A lone histidine sits on a strand of the target, just past a short loop of two glycines and an asparagine. The target is a YcfA-like protein from Selenomonas artemidis, possibly a single domain of it, and the design is an 81-residue minibinder. All structures and binding outcomes here are predictions from modeled interfaces, not measurements.

Target sequence: MWMKKSELIKLLKKYGCTLVREGGNHEIWANKDDERFSVSRTKKEVPMPVVMKILKQAGIKDAGDDSI

Starting binder: GKSEKEIKNELIDILKKLGMSEKEFDIEFSKKSVLVDIPDKYEEKIEKISKKLGVELEPGFSFRRKHAEEVVEKFKDYVNQ

Backbone model:
Amino acid sequence: MWMKKSELIKLLKKYGCTLVREGGNHEIWANKDDERFSVSRTKKEVPMPVVMKILKQAGIKDAGDDSI
Amino acid sequence: GKSEKEIKNELIDILKKLGMSEKEFDIEFSKKSVLVDIPDKYEEKIEKISKKLGVELEPGFSFRRKHAEEVVEKFKDYVNQ
């Protein structure tokens, strides 16, 4: 299963993440604690396993957030 | 421990040995992370290597600073075999 990059960006913004800069292949985001993470700049859809990792980096936690 | 400069130089060597030129990648050190921007065509190769080495990476070729020496050492050993 895949998520559109546009939907992922909506979630990142909703949870207080900001775009810091764009690189050649990835863009750099920061969560509300200024912890930085990469999002592919070129892909229109993102596999759900990758989405879940990005959401964790964004500080977006589901019920039972003991995984980290 | 290794400095940012040492880690960066070793990463550059690793990426070159994997087939990338310096123009194709960039390395950023943030407060808690090392973020390596590589072309999409190398992402699958990096992921396969990380699984073989037992190294967990974040999306892209990214990892925590506190793990940087381990990540670099394992990748360096791999590319120098």

The binder's first two strands lie against target R21, the G24–H26 stretch and the E35–F37 strand, while a later loop meets the target helix bearing K53 and Q57. Every swap is made in the binder, and each variant is built on and compared with the reference, the best design so far.

The first variant is S30→E + K32→Y + L35→N + D37→L. In the starting design, S30 rests on target R36, K32 pairs with target E35, L35 lies against target R36 and F37, and D37 hydrogen bonds to target G24, N25 and H26. The combination is likely a large setback. No reliable binding mode emerges, plausibly because it puts a polar group at a packing position and a nonpolar one among hydrogen-bond donors.

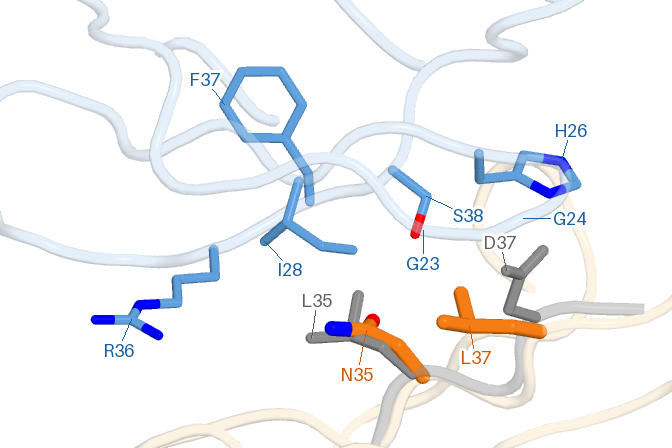
D37→L and L35→N, laid onto the earlier pose near target G24, H26, R36 and F37, with old side chains gray, new ones orange and target residues blue. Only one of the repeated predictions is pictured each time, with dashes for its possible hydrogen bonds; a bond that most other predictions lack is treated as absent in the text.

K32→E + P39→D + E43→Q + S62→D changes the partner of target E35, along with E43, which bonds to target H26 and K43. P39 and S62 only graze the target. Once these swaps are introduced, the predicted interaction weakens, and the binder's placement becomes uncertain. An acid facing target E35 could be repelled, though the other swaps may contribute.

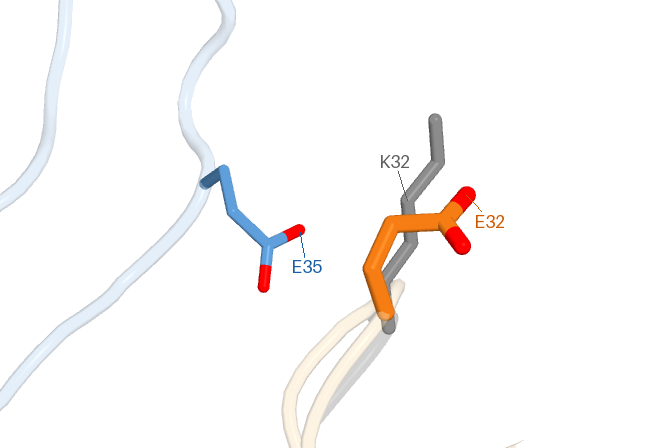
K32→E beside target E35.

E24→H + L35→Y + L57→Y replaces the leucine against target R36 and F37 and two residues that brush target N25 and K53. Here predicted binding gets much worse. The model offers no dependable arrangement, so crowding by the tyrosines is only a guess.

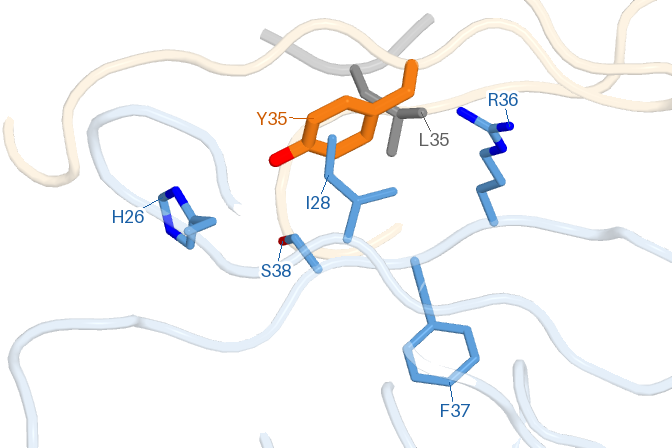
L35→Y near target I28, R36 and F37.

D37→N + P39→A + P59→I alters the aspartate at the histidine loop, a proline skimming target N25, and another nestled against target V50, K53 and I54. Modeling suggests that the binder loses affinity, and its position is left unresolved. Asparagine keeps aspartate's shape without its charge, which may matter, as may the lost rigidity of the prolines.

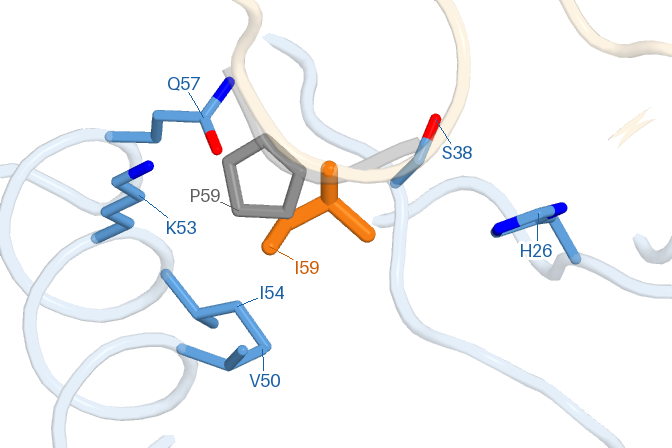
P59→I near target V50, K53 and I54.

E28→R + D37→P + E43→Q + R64→K changes three interface acids, including E28, which forms salt bridges with target R21 and R36. R64 has no steady contact. After these swaps, the binder is expected to hold on far more loosely than the reference does. No clear complex forms in the model. An arginine facing two arginines and a proline within a strand are both plausible causes.

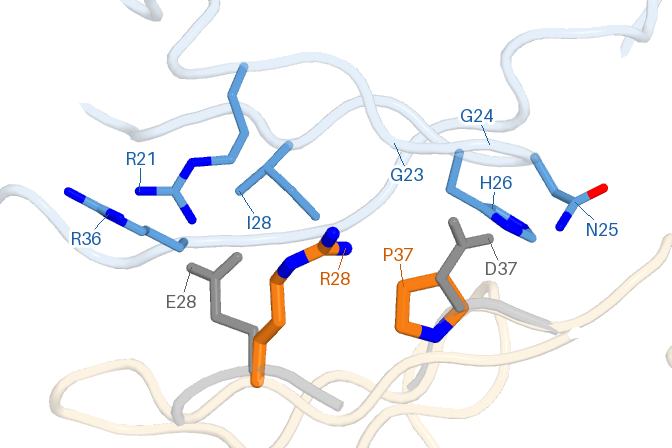
D37→P and E28→R, laid onto the earlier pose near target R21, N25, H26 and R36.

E28→N + D37→L + G60→S replaces the acids at the arginine pair and the histidine loop, plus a glycine just reaching target H26. This is likely a major setback, with no trustworthy docking. Asparagine cannot form the salt bridges, and a leucine side chain cannot accept the loop's hydrogen bonds.

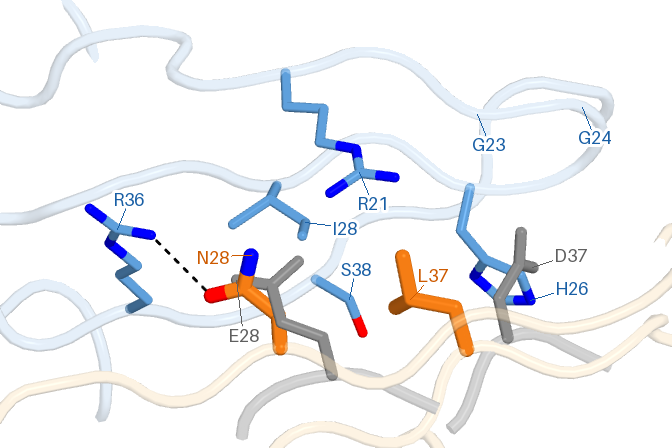
D37→L and E28→N near target R21, G24, H26 and R36.

E28→K + K32→E + D37→N reverses the charges facing target R21, R36 and E35 and neutralizes the one at target H26. With these in place, the modeled interaction weakens sharply. The binder finds no settled position, probably in part because like charges would now meet at two places.

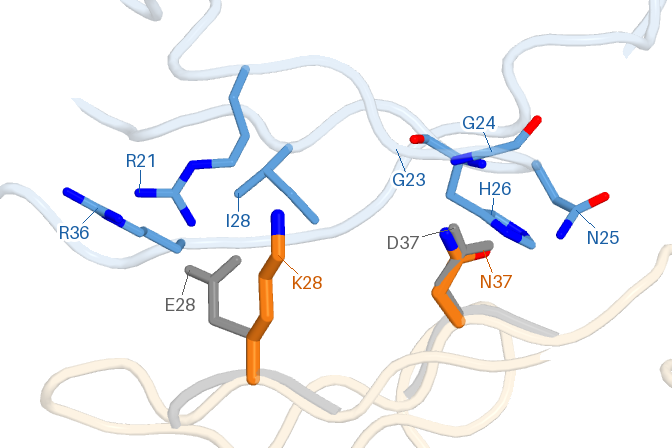
D37→N and E28→K, laid onto the earlier pose near target R21, N25, H26 and R36.

In S33→R + I46→V + E58→G, the serine hardly reaches target R36, the isoleucine has no steady contact, and the glutamate hydrogen bonds to target Q57. Predicted binding gets better, and this variant becomes the reference. R33 bonds to the backbone of target R36 and lies against Q57, which G58 now only grazes. Binder K31 and L57 gain hydrogen bonds, while E43 loses its salt bridge and P59 some packing. Arginine's reach may explain the gain, but three swaps share the result.

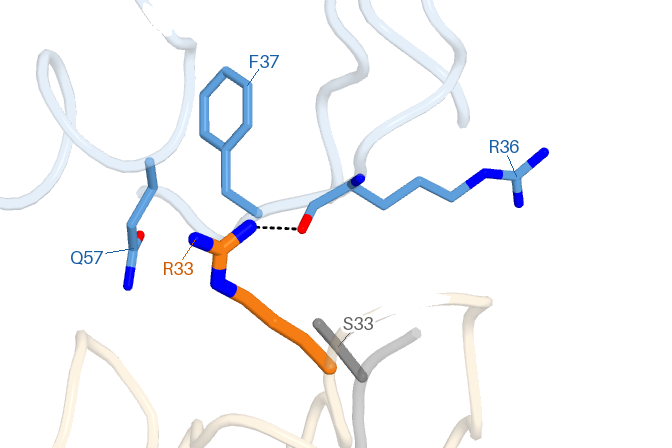
S33→R near target R36, F37 and Q57.

S30→D + R33→L + P39→R + D40→L changes the new arginine, the serine on target R36, the proline near target N25, and D40, which bonds to target N25 and T42. Modeling suggests a large loss of affinity. The binder shifts, with D30 pairing with target R21 and R36, and L33 leaning on target R36 and F37. These gains apparently cannot replace the hydrogen bonds of R33 and D40 or the lost salt bridge from binder D26 to target R21.

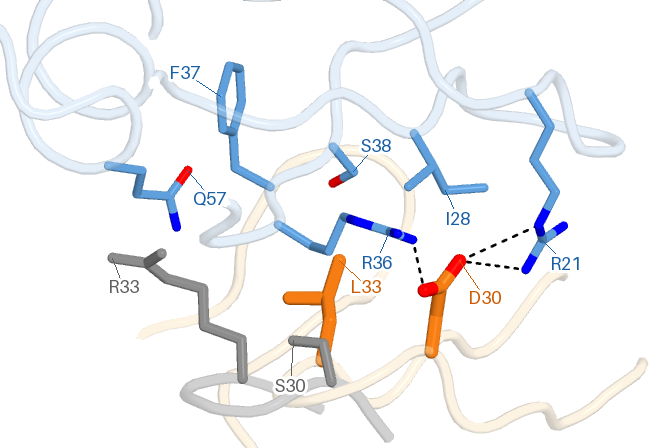
R33→L and S30→D near target R21, R36, F37 and Q57.

E28→K + D37→G + L57→Q again alters the acids at the arginine pair and histidine loop, along with a leucine whose backbone bonds to target K53. The binder is expected to grip far more loosely than the reference does, and it cannot be placed with confidence. Lysine probably repels the arginines, and glycine has no side chain to offer the loop.

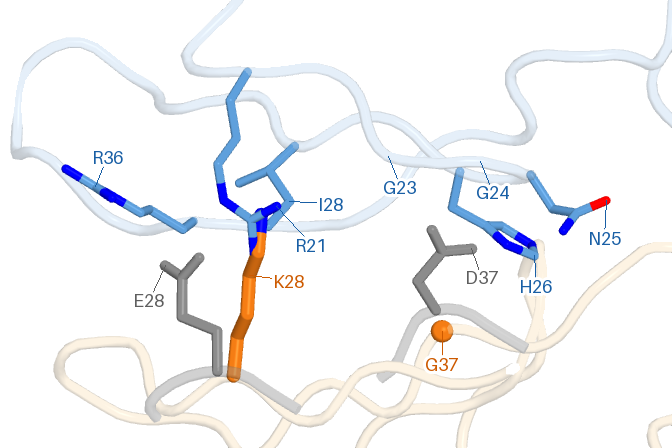
D37→G and E28→K, laid onto the earlier pose near target R21, N25, H26 and R36.

S62→T adds a methyl group to a third-strand residue in light contact with target S38 and Q57. It is likely an improvement and is carried into the reference. T62 touches the same residues just as lightly, and binder K31 gains contact with target D34. The contacts explain little, but threonine's preference for strands may steady the binder.

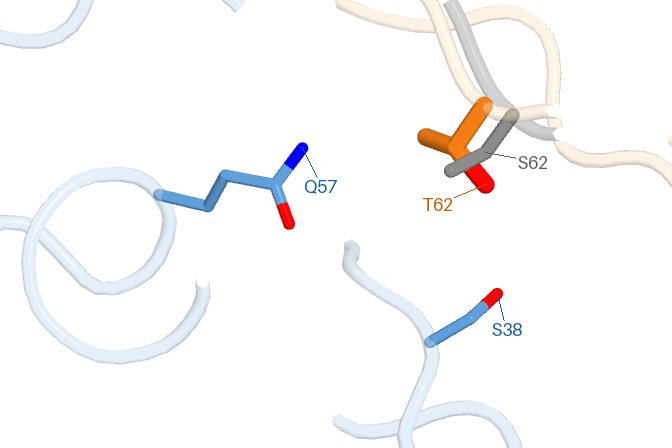
S62→T near target S38 and Q57.

E43→D shortens the side chain that hydrogen bonds to target H26. Once it is introduced, the predicted interaction weakens. D43 pairs with target K43 instead, and binder K31 and D40 lose some packing. Reaching the histidine seems to be worth more than this salt bridge.

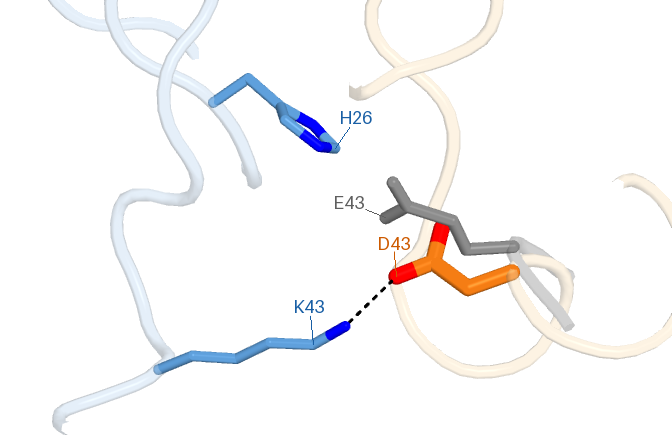
E43→D near target H26 and K43.

S30→R + L35→N + E56→D changes two residues lying on target R36 and a glutamate resting on target K53 and I68. Computed binding gets much worse, with no credible bound structure. Positive charge beside target R36 and the loss of nonpolar packing at position 35 are both suspects.

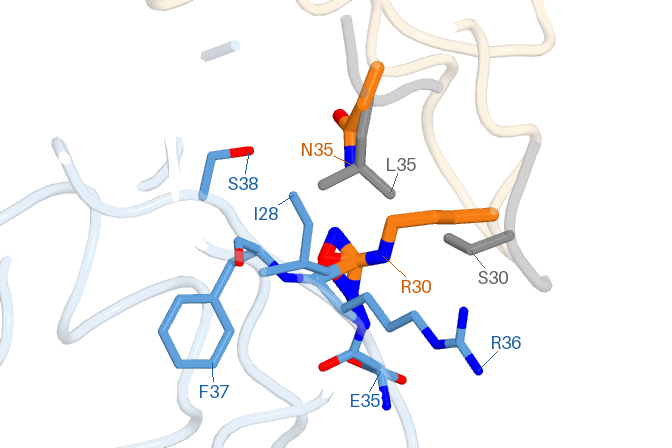
L35→N and S30→R near target I28, R36 and F37.

E47→L replaces a helix residue at the fringe of target K53. Modeling suggests that the binder roughly retains its affinity, and the reference stays as it is. L47 makes no steady contact and binder K31 slips off target D34, so this position appears to contribute little.

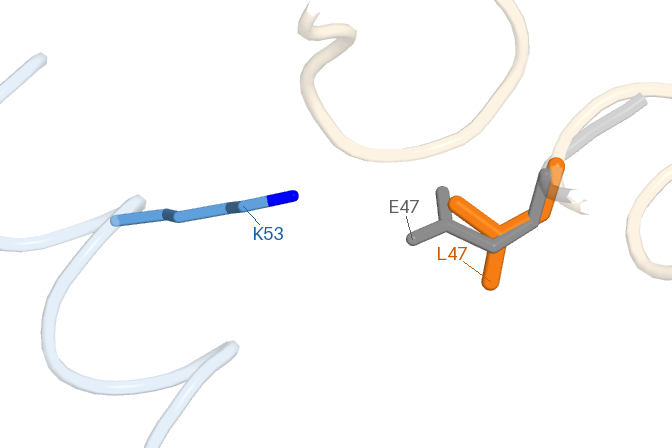
E47→L near target K53.

R33→N removes an arginine that, in the current reference, bonds to the backbones of target R36, Q57 and I68 and pairs with target D66. After this swap, the predicted hold is far looser than the reference's. N33 keeps only the bond to target R36, and new polar contacts from binder E43 and T62 do not compensate. This single swap suggests that arginine's length and charge let it tie together separate parts of the target.

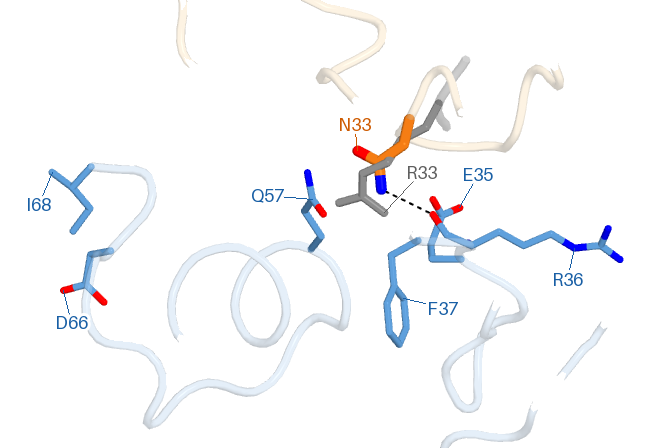
R33→N near target R36, Q57, D66 and I68.

D26→E + R33→S + T62→N changes that same arginine, an aspartate paired with target R21, and the threonine near target S38. It is likely a large setback. E26 loses the salt bridge and S33 scarcely meets target R36, although N62 bonds to target S38. Losing the arginine could account for much of this, given the previous variant.

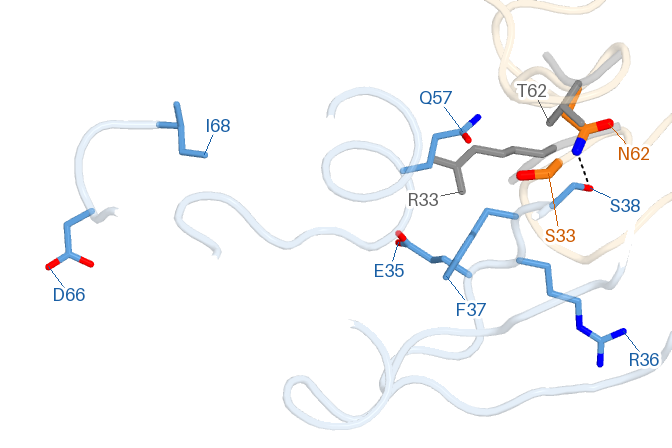
R33→S and T62→N near target R36, S38, Q57 and D66.

L57→S shrinks a loop residue that bonds to target K53 through its backbone. With serine there, the modeled interaction weakens. The backbone bond survives, but binder D40 and P59 lose packing against target N25 and S38. The leucine may support the shape of the binding face from within.

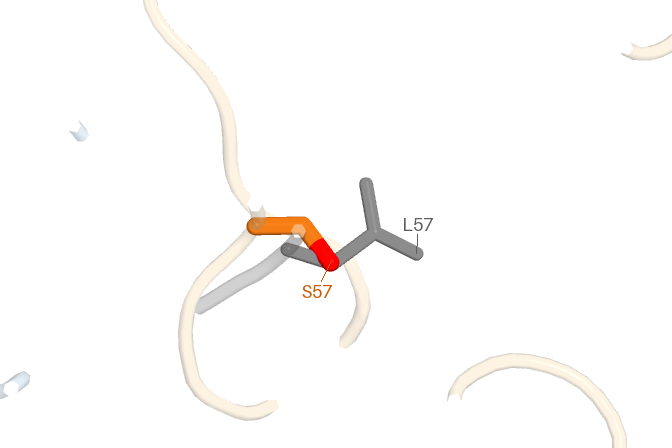
L57→S, with no target residue close enough to be drawn.

T62→K puts a long, charged side chain where threonine skims target S38 and Q57. Predicted binding gets much worse, and the model no longer settles on a placement. Lysine may be too long for this spot, or its charge unwelcome near binder R33.

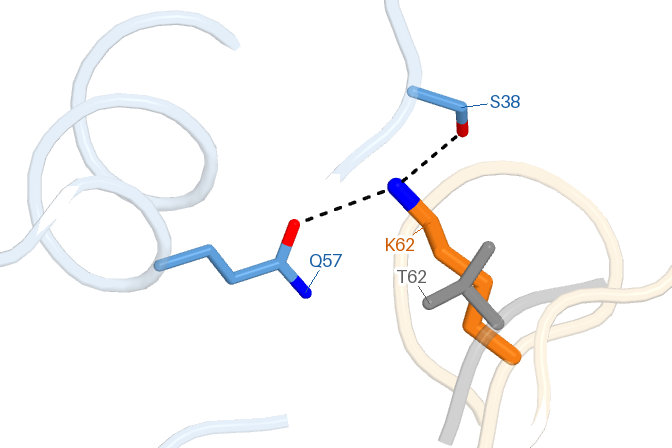
T62→K near target S38 and Q57.

In E10→L + K32→Y + L35→I + V55→I, K32 pairs with target E35 and D66, L35 lies against target R36 and F37, and the other two have no steady contact. Modeling suggests that the binder gains affinity, making this the reference. Y32 rests on target D34 and E35, and I35 on target I28 and R36. Binder D37 regains a hydrogen bond to target N25, and binder R64 and K66 reach target D66, while K31 loses its contacts. Isoleucine keeps position 35 nonpolar and suits a strand, but no swap can be credited alone. K32→Y also appeared in the first variant, whose loss may therefore lie with its other swaps.

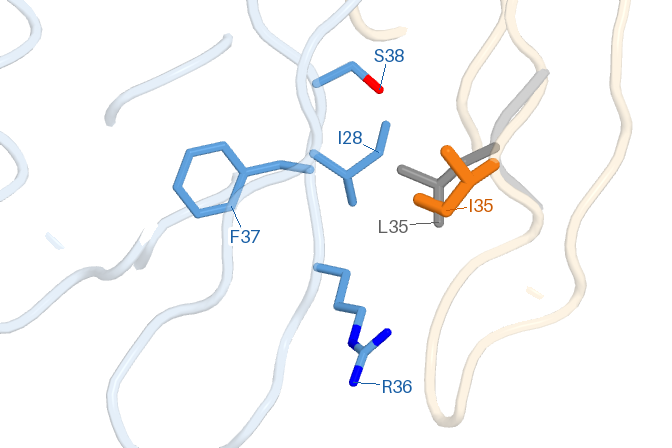
L35→I near target I28, R36 and F37.

This last variant is the best overall, with a confidently modeled interface and predicted binding far better than the start's. It carries E10→L + K32→Y + S33→R + L35→I + I46→V + V55→I + E58→G + S62→T.

Final binder: GKSEKEIKNLLIDILKKLGMSEKEFDIEFSKYRVIVDIPDKYEEKVEKISKKLGIELGPGFTFRRKHAEEVVEKFKDYVNQ

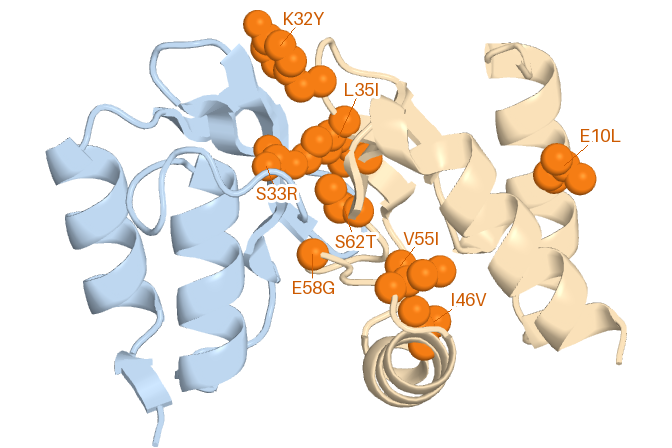
The whole final complex, with the target pale blue, the binder pale orange and side chains that differ from the start as orange spheres.

The predictions favor a binder with arginine at 33 to reach the backbones of target R36, Q57 and I68, glutamate at 43 to reach target H26, threonine at 62 and leucine at 57. Single swaps support each of these choices. They also favor aspartate at 37 for the target's G24–H26 stretch, glutamate at 28 between target R21 and R36, and leucine or isoleucine at 35, though these positions only ever changed in combination. Position 32 accommodates lysine or tyrosine against target E35, and position 47 tolerates leucine.

The predictions argue against shortening 33, 43 or 57, placing lysine at 62, removing the acids at 28 and 37, or putting asparagine or tyrosine at 35. Like charges facing the target's arginine pair or its E35 are also best avoided, and an added salt bridge is no assurance of better predicted binding when it costs existing hydrogen bonds.